# A minibinder against Legionella FlgF

FlgF is a rod protein of the flagellar basal body, here from Legionella. The site is a largely hydrophobic helical surface, bordered by loops and a few charged side chains, and the binder is a 71-residue, three-helix protein. All structures and binding outcomes below come from prediction, and none has been measured.

Target sequence: MDPVLYNSMNASQLDFYRQNILGHNMANINSPGFKADLFQAQSLYVTGSVQSSQAFAVTQPAGTDFSDGPLLTTGRDLDVAVLGNGWFVVQDTKGKEAFTKAGDFRVTENGMLVTGGNRPVIGDGGPISIPPAQRIEIGTDGTISIVPFDGPPSEVVVLDRLKLVKLKPEQIHKDVDGLMKLNRAGTVPSDASIRVVKGALEGSNVSPVEQMISMINSGQDFNARMRVIGAVDSNAQKLAQLLQL

Starting binder: SPLLTHEEFIQELKDTEKEIKKETSDPDEQYEIMLKYLQGVDSYPPEKIKEYIELLKFLHENYRIAKAASQ

Folding the sequences together gives this model.
Amino acid sequence: MDPVLYNSMNASQLDFYRQNILGHNMANINSPGFKADLFQAQSLYVTGSVQSSQAFAVTQPAGTDFSDGPLLTTGRDLDVAVLGNGWFVVQDTKGKEAFTKAGDFRVTENGMLVTGGNRPVIGDGGPISIPPAQRIEIGTDGTISIVPFDGPPSEVVVLDRLKLVKLKPEQIHKDVDGLMKLNRAGTVPSDASIRVVKGALEGSNVSPVEQMISMINSGQDFNARMRVIGAVDSNAQKLAQLLQL
Amino acid sequence: SPLLTHEEFIQELKDTEKEIKKETSDPDEQYEIMLKYLQGVDSYPPEKIKEYIELLKFLHENYRIAKAASQ
């Protein structure tokens, strides 16, 4: 049995794959809590019934940069940032728990607390519902309080608490929906030590410097691409080929 | 003084990035500092340094275009 060997993944194919990652990262530079995608290319030898006389570059699934984005003060009452290694818990489209740094909350017509991406925010009792309220407050421990619409301004009612969890990068991965998911099935308990900042958001961690380092770390040789484009005199064609990085 | 290996240079870039992030969270300022650093490197092949400067400028231009489009 001859193994299926990827002996022909060339610099252009790797550059196209990188450009898809780059384009996605740049499209999300203003997305709250966005964690940049990383390109990881590894050389490996594929073993099988064929002799190991061939070496191949095999593109592995992209990793994620989980480093903190900048803290952005917005002054909006339902904007919340989580400090340290903490994460908000939300519900994905399949009804399962997922994790995010996106704290741009809003209340839907049905009274559901959601992120800007329309993901239900999870509290201690499941998805959080907000009744009609004059004011909504989120405390530094994630406690959600309201002043009821019909009540006096001094009547503060504790409604729920944000489920806040602490996760190590090796426990999670970024899924196709942009949410973090557990690598292994299970539940994560809330962590009472996590603190949040009201009136602020964690911004995207996308940066040109970090993306440069990520692309260089993948071991790519840009000189082969410069030889391909050396006779082209159009700035648009040169730019299009550079975007294939 | 010998040139750094690729792995050693990548580690130096990562360490430099960490120091830059301590000074500023502004990606435009981070770009200027990293550009100045790369222009001063003599521990890695100059052809590669030139290529990395071109890459950094390209990435920064795309960042500025995306930033302007979102405002």
């Amino acid at each position: 049995m001859d193994p299926v060997l990827y002996n022909s993944m060339n610099a252009s194919q790797l550059d196209f794959y990188r450009q898809n990652i780059l384009g996605h990262n740049m499209a999300n530079i203003n997305s709250p809590g966005f964690k940049a995608d990383l390109f990881q290319a590894q050389s490996l030898y594929v073993t099988g019934s064929v002799q190991s006389s061939q070496a191949f570059a095999v593109t592995q699934p992209a990793g994620t940069d989980f480093s903190d984005g900048p803290l952005l003060t917005t002054g909006r009452d339902l904007d919340v940032a989580v400090l340290g290694n903490g994460w908000f818990v939300v519900q994905d489209t399949k009804g399962k728990e997922a994790f995010t740094k996106a704290g741009d909350f809003r209340v839907t017509e049905n009274g559901m607390l959601v992120t800007g991406g329309n993901r239900p925010v999870i509290g201690d009792g499941g998805p959080i519902s907000i009744p009609p309220a004059q004011r909504i407050e989120i405390g530094t421990d994630g406690t959600i309080s309201i002043v009821p619409f019909d009540g006096p301004p001094s009547e503060v009612v504790v409604l729920d608490r944000l489920k806040l969890v602490k996760l190590k990068p090796e426990q999670i991965h970024k899924d196709v929906d942009g949410l973090m998911k557990l690598n292994r099935a299970g539940t994560v308990p809330s962590d009472a030590s996590i603190r949040v900042v009201k009136g602020a958001l964690e911004g995207s961690n996308v940066s040109p410097v970090e993306q440069m380092i990520s692309m260089i770390n993948s071991g790519q040789d840009f000189n082969a691409r410069m030889r391909v484009i050396g006779a082209v005199d159009s700035n648009a064609q040169k730019l299009a080929q550079l975007l294939q990085l | 003084s010998p040139l750094l290996t690729h792995e050693e240079f990548i580690q130096e870039l990562k360490d430099t990035e960490k120091e830059i992030k301590k000074e500023t969270s502004d990606p435009d300022e981070q770009y200027e500092i990293m550009l100045k650093y790369l222009q001063g490197v003599d521990s890695y092949p100059p052809e590669k340094i030139k290529e990395y400067i071109e890459l950094l400028k390209f990435l920064h231009e795309n960042y500025r275009i995306a930033k302007a489009a979102s405002q």

Each variant is compared with the parent, the best design so far. Edits are always in the binder, and target residues are identified as such.

## The face around target M212 and I216

The first variant combines I10V, P45D and H60Y and is predicted to be neutral. The shorter V10 keeps target N217 but loses target I216, which binder L13 now reaches, perhaps compensating. Y60 lies against target P208 as histidine did, and loop position 45 makes no lasting contact either way. The parent stays.

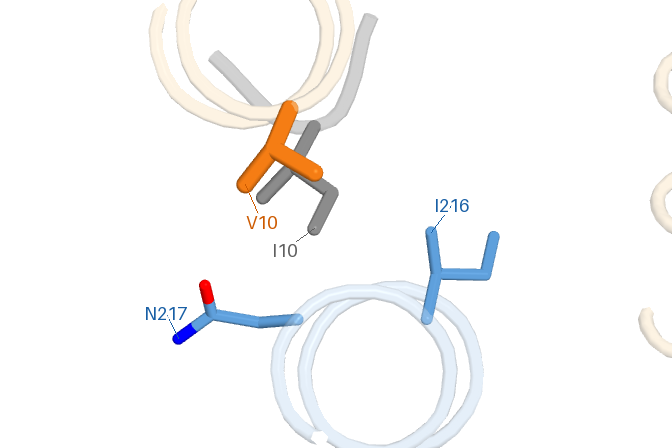
I10V beside target I216 and N217, with the old side chain gray, the new one orange and the target blue. Here and below, any dashes link polar atoms that lie close in one sampled model; some don't hold up in repeat predictions, and the text doesn't count them.

K14A, L38E, Y52N and L56T together are predicted to weaken binding severely. In the parent, L38 and L56 cover target M212 and Y52 covers target I216. Charged or polar replacements plausibly suit these greasy partners poorly. The variant has no reliable pose, so its new contacts are unknown.

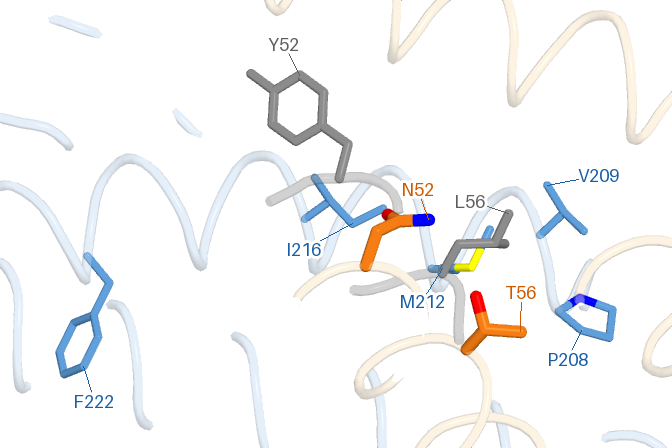
L56T and Y52N near target V209, M212 and I216.

With E51R, L56K and L59M, affinity is expected to fall sharply, and the binder cannot be placed with confidence. Arginine would remove the like-charge pairing of E51 with target D221, but lysine brings a charge to where L56 meets target V209 and M212, a likely cost.

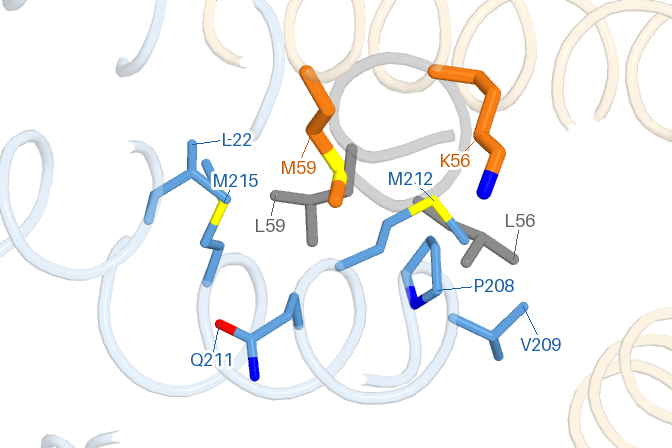
L59M and L56K among target L22, P208, V209, M212 and M215.

L13R, K21I, Y52H and L59F are predicted to be highly deleterious as a set, leaving the pose uncertain. They give up K21's salt bridge to target E210 and put a charge where L13 meets target I213. Phenylalanine may also be too bulky for the space L59 fills among target L22, P208, Q211, M212 and M215.

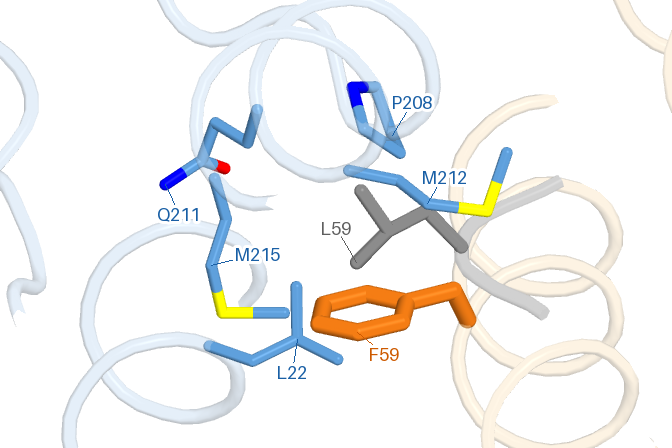
L59F with target L22, P208, Q211, M212 and M215.

The variant with I10E, E51D and L56V is expected to reduce affinity greatly. No dependable complex emerges. An acid may be unwelcome where I10 touched target I216, and valine, though hydrophobic, may lack leucine's reach toward target V209 and M212.

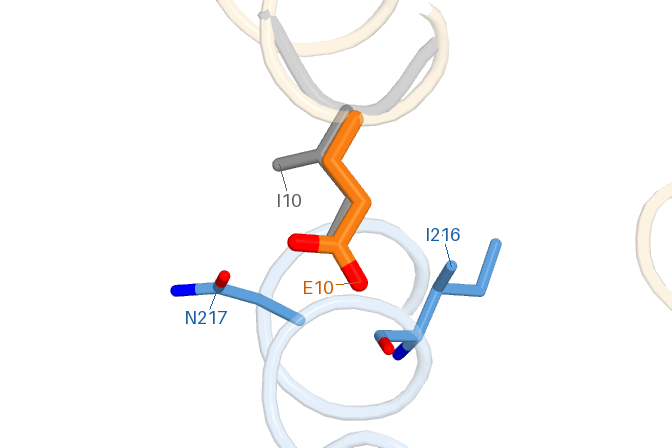
I10E, overlaid on the parent's pose, near target I216 and N217.

Combining L38I, E51M, L59S and K67R is predicted to weaken binding drastically, with no settled binding mode. Serine is a natural suspect, since a small hydroxyl side chain cannot replace L59's packing against target M212 and M215, but the other edits may contribute.

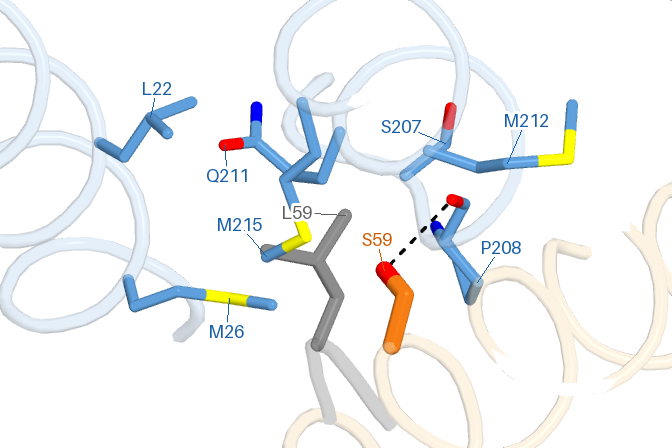
L59S near target L22, P208, M212 and M215.

For I10T, L38A, F58W and H60Q, the prediction is strongly deleterious and the docking unresolved. Alanine probably cannot reach target M212 as L38 does, and glutamine removes the ring lying on target P208. F58 only grazes target L22, so its contacts say little about tryptophan.

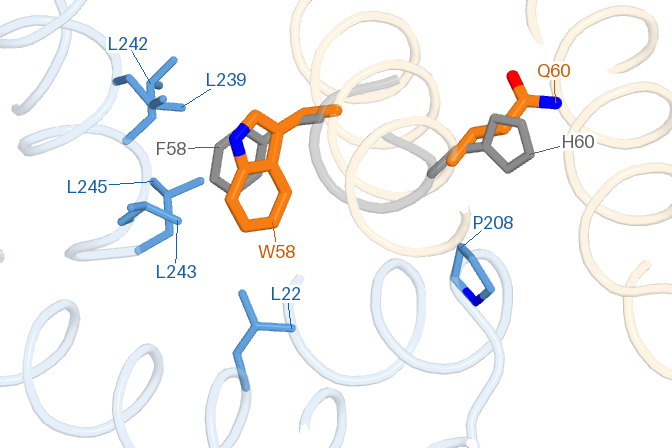
F58W and H60Q, overlaid on the parent's pose, with target L22, P208 and L239.

## The rims near target E210 and I29

E17W, K48F and A66Y are together predicted to strengthen binding. E17 sat beside the like-charged target E210. W17 instead hydrogen bonds to it, keeps the packing on target V209 and I213, and adds target S207. Where A66 hardly reached the surface, Y66 spreads over target M26, A27, I29, A236 and L239.

Nearby, binder K67 gains a hydrogen bond to target N30, while Y63 loses target M26. F48 makes no persistent contact, so relieved repulsion and wider coverage at 17 and 66 are the likelier explanations, though neither is isolated. This variant becomes the parent.

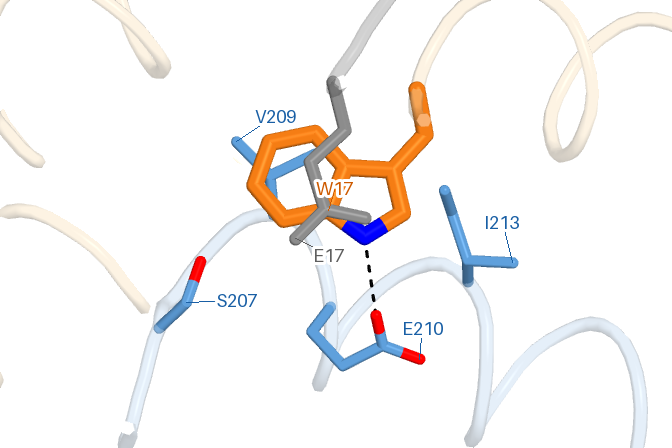
E17W with target S207, V209, E210 and I213.

Making Y52F, L59Y, Y66R and K67Q is expected to reduce affinity steeply, and no trustworthy pose remains. Arginine replaces a ring on the hydrophobic patch around target M26, while tyrosine may crowd the space occupied by L59. Glutamine may also disturb K67's hydrogen bonding to target N30.

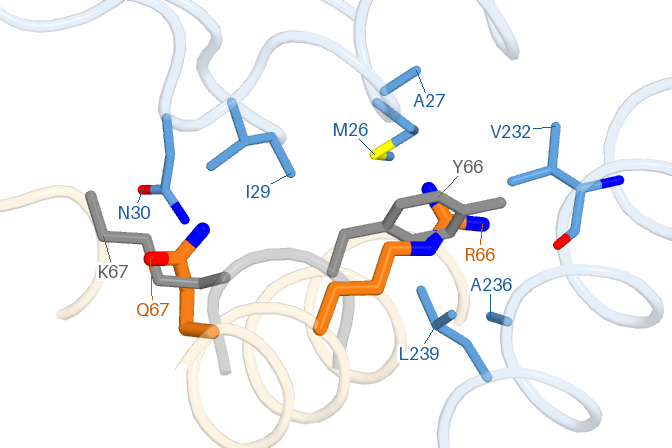
Y66R and K67Q, overlaid on the parent's pose, near target M26, I29, N30 and A236.

L13Q, E51D, Y52H and Y63H are predicted to be very deleterious, with the binder's placement in doubt. In this parent, E51 forms a salt bridge with target R225 that aspartate might not reach. The other edits put more polar groups at contacts with target I213, I216, I29 and P208, probably weakening the packing.

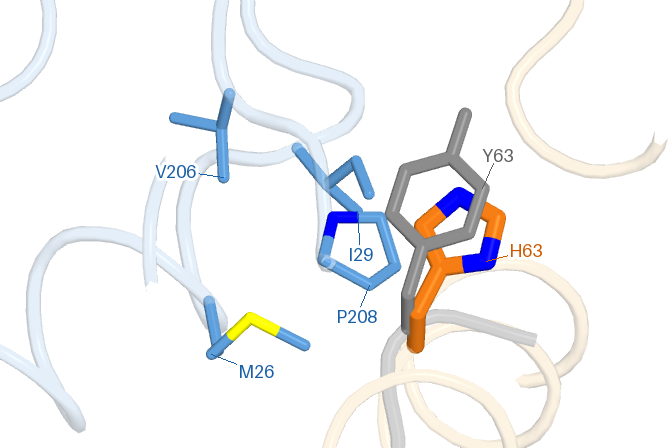
Y63H near target M26, I29, V206 and P208.

K14E, W17L, Y63N and K67F are predicted to weaken binding by a wide margin. Leucine cannot supply W17's hydrogen bond to target E210, and asparagine lacks the ring that Y63 sets against target I29 and P208. Without a credible complex, these remain possible causes.

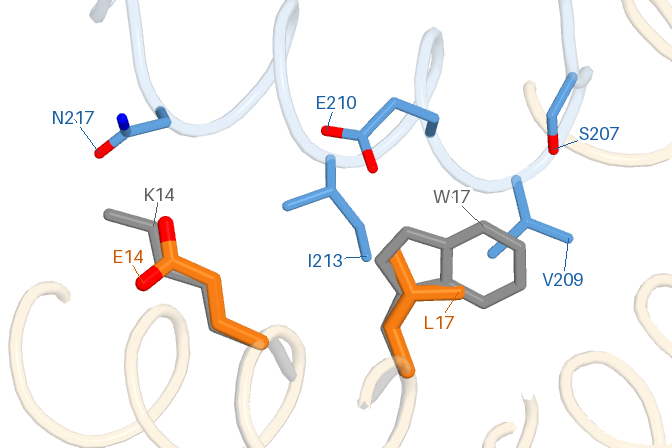
W17L and K14E, overlaid on the parent's pose, near target V209, E210 and I213.

## The flank around target M26 and I229

The combination I10V, K14R, H60Y and N62L is predicted to be beneficial. N62 only brushed the target, whereas L62 settles against target M26, I229, V232 and D233, a mostly nonpolar patch that should suit leucine. R14 rests on target I213, which lysine scarcely touched, and binder L56 gains target P208.

V10 again loses target I216, and Y60 keeps target P208. Those two edits appeared in the neutral first variant, which suggests that L62, R14 or both supply the gain. All four carry forward into the new parent.

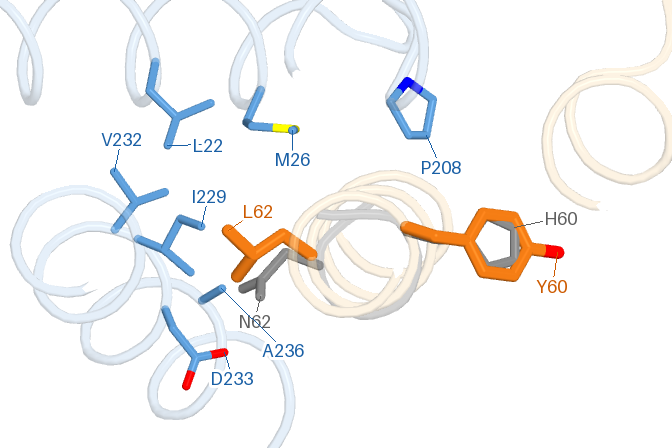
N62L and H60Y with target M26, P208, I229, V232 and D233.

P45D, E51L and F58Y are predicted to leave binding about the same. D45 gains a salt bridge with target R227, and position 51 trades target F222 for M226. However, Y58 loses phenylalanine's packing on target M226 and I229, and binder L56 loses target P208. Gains and losses may cancel, and the parent is retained.

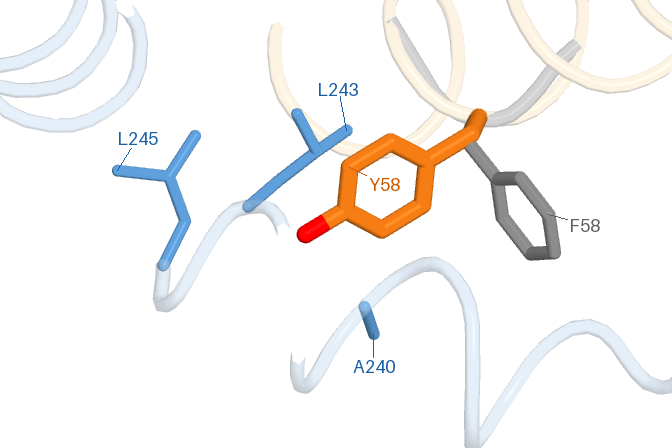
F58Y, with the parent overlaid on the new pose, near target A240, L243 and L245.

A large drop in affinity is expected from Y31R, Y52R, L59V and L62Y, which yield no convincing pose. Arginine brings charge to the contact with target I216. Valine may underfill the space at 59, which now includes target I229, while tyrosine may overfill that at 62.

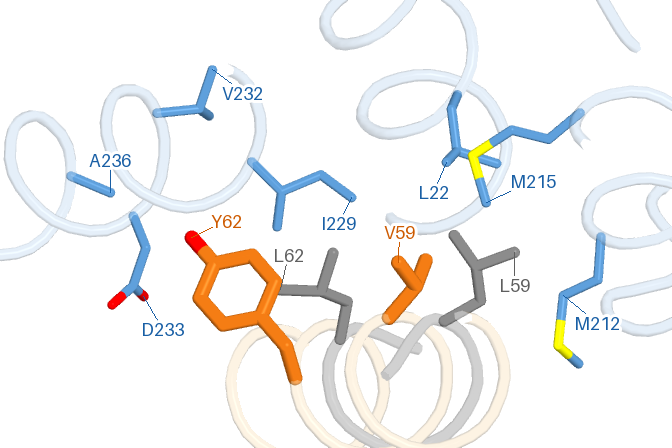
L59V and L62Y near target M212, M215, I229 and V232.

R14K, L62N and Y66A, which restore the starting residues, are predicted to weaken binding. The pose shifts, K14 only skims target I213 and N217, and N62 barely reaches target M26. A66 touches target M26 and I29 but loses the rest of tyrosine's patch and its hydrogen bond to the backbone of target V232. This supports the larger side chains as a group without ranking them.

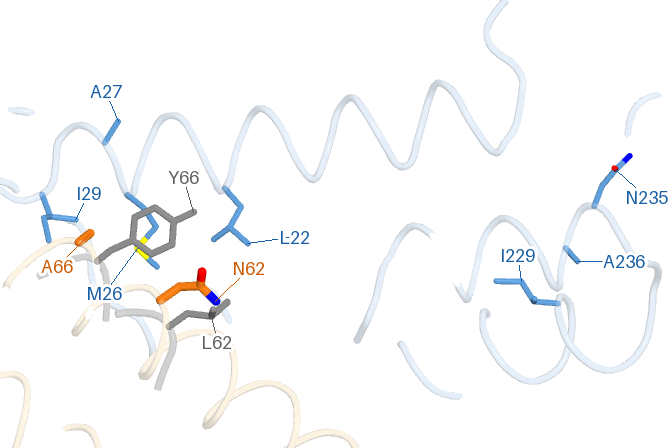
Y66A and L62N near target M26, A27, I29, I229 and A236.

Y52R, E54L, L56D and L62Y are predicted to be severely deleterious, and the complex is poorly defined. Aspartate would place a charge against target P208, V209 and M212, and E54's contact with target F222 changes too. Y52R and L62Y recur here, again with other edits, so their separate costs are unknown.

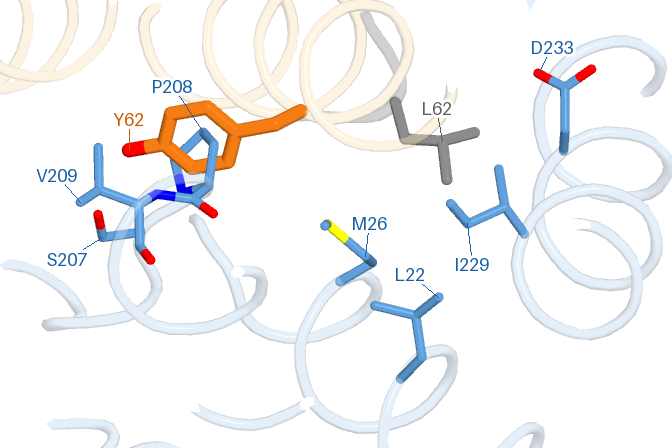
L62Y, overlaid on the parent's pose, near target M26, I229 and D233.

## The edge along target I213 and I216

L13G, R14D and Y60E are expected to reduce affinity heavily, with no firm pose. L13 and R14 both rest on target I213. Glycine removes one side chain and may loosen the helix, aspartate shortens the other, and glutamate replaces the ring on target P208.

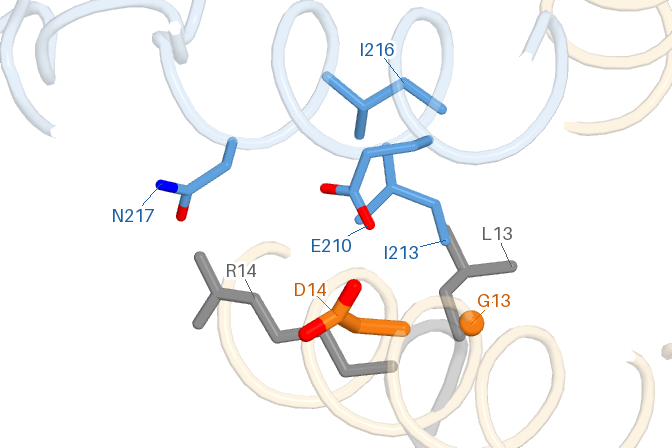
R14D and L13G, overlaid on the parent's pose, near target E210, I213 and N217.

With H6R, Q30F, Y31H and A68V, binding is predicted to weaken greatly, and the pose is unreliable. H6 packs against target I216 and hydrogen bonds to its backbone, which arginine may not reproduce. The other positions touch the target lightly at most, so contacts explain little of so large a loss.

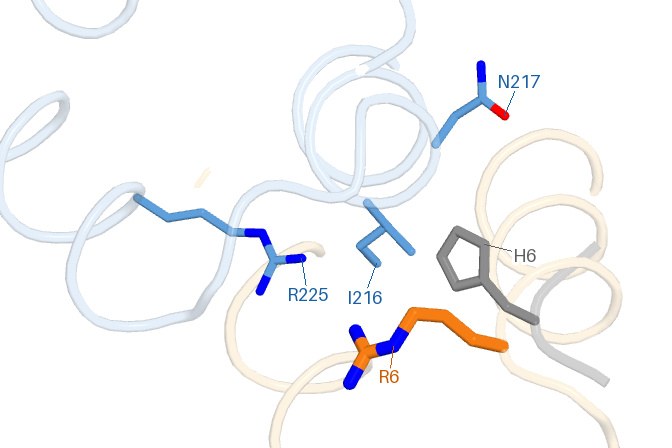
H6R, overlaid on the parent's pose, near target I216, N217 and R225.

## What the target asks of a binder

The best design carries I10V, K14R, E17W, K48F, H60Y, N62L and A66Y. It has a confidently modelled interface and is predicted to bind far better than the starting design.

Final binder: SPLLTHEEFVQELRDTWKEIKKETSDPDEQYEIMLKYLQGVDSYPPEFIKEYIELLKFLYELYRIYKAASQ

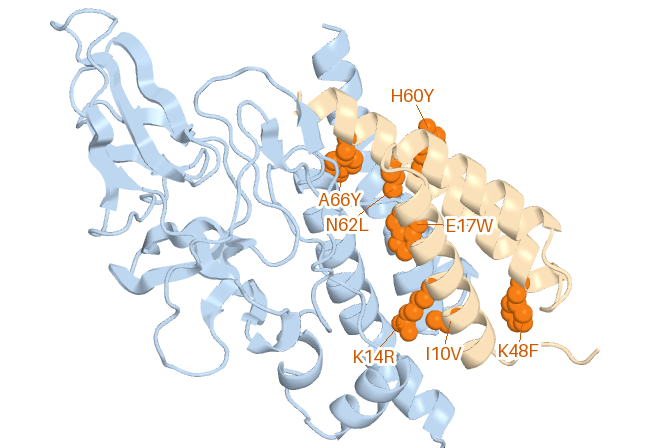
The final complex, with the target pale blue, the binder pale orange and side chains changed from the start as orange spheres.

The predictions favor a hydrophobic center, with binder M34, L38, L55, L56 and L59 around target M212, L13 on target I213, and Y52 on target I216. Fit seems to matter as well as hydrophobicity: every variant altering 13, 38, 52, 56 or 59 is predicted to bind far worse, even with conservative replacements, although each carries other edits.

Around that center, the predictions favor tryptophan at 17 beside target E210, arginine at 14, leucine at 62 on the target's I229 and V232 patch, and tyrosine at 66 over target M26 and I29. Y63 and K67 are worth keeping against the target loop at I29 and N30. Position 10 appears to accept isoleucine or valine, and 60 histidine or tyrosine.

The predictions argue against charged or small polar groups in the center, resizing its leucines, and shrinking the side chains that cover the rims.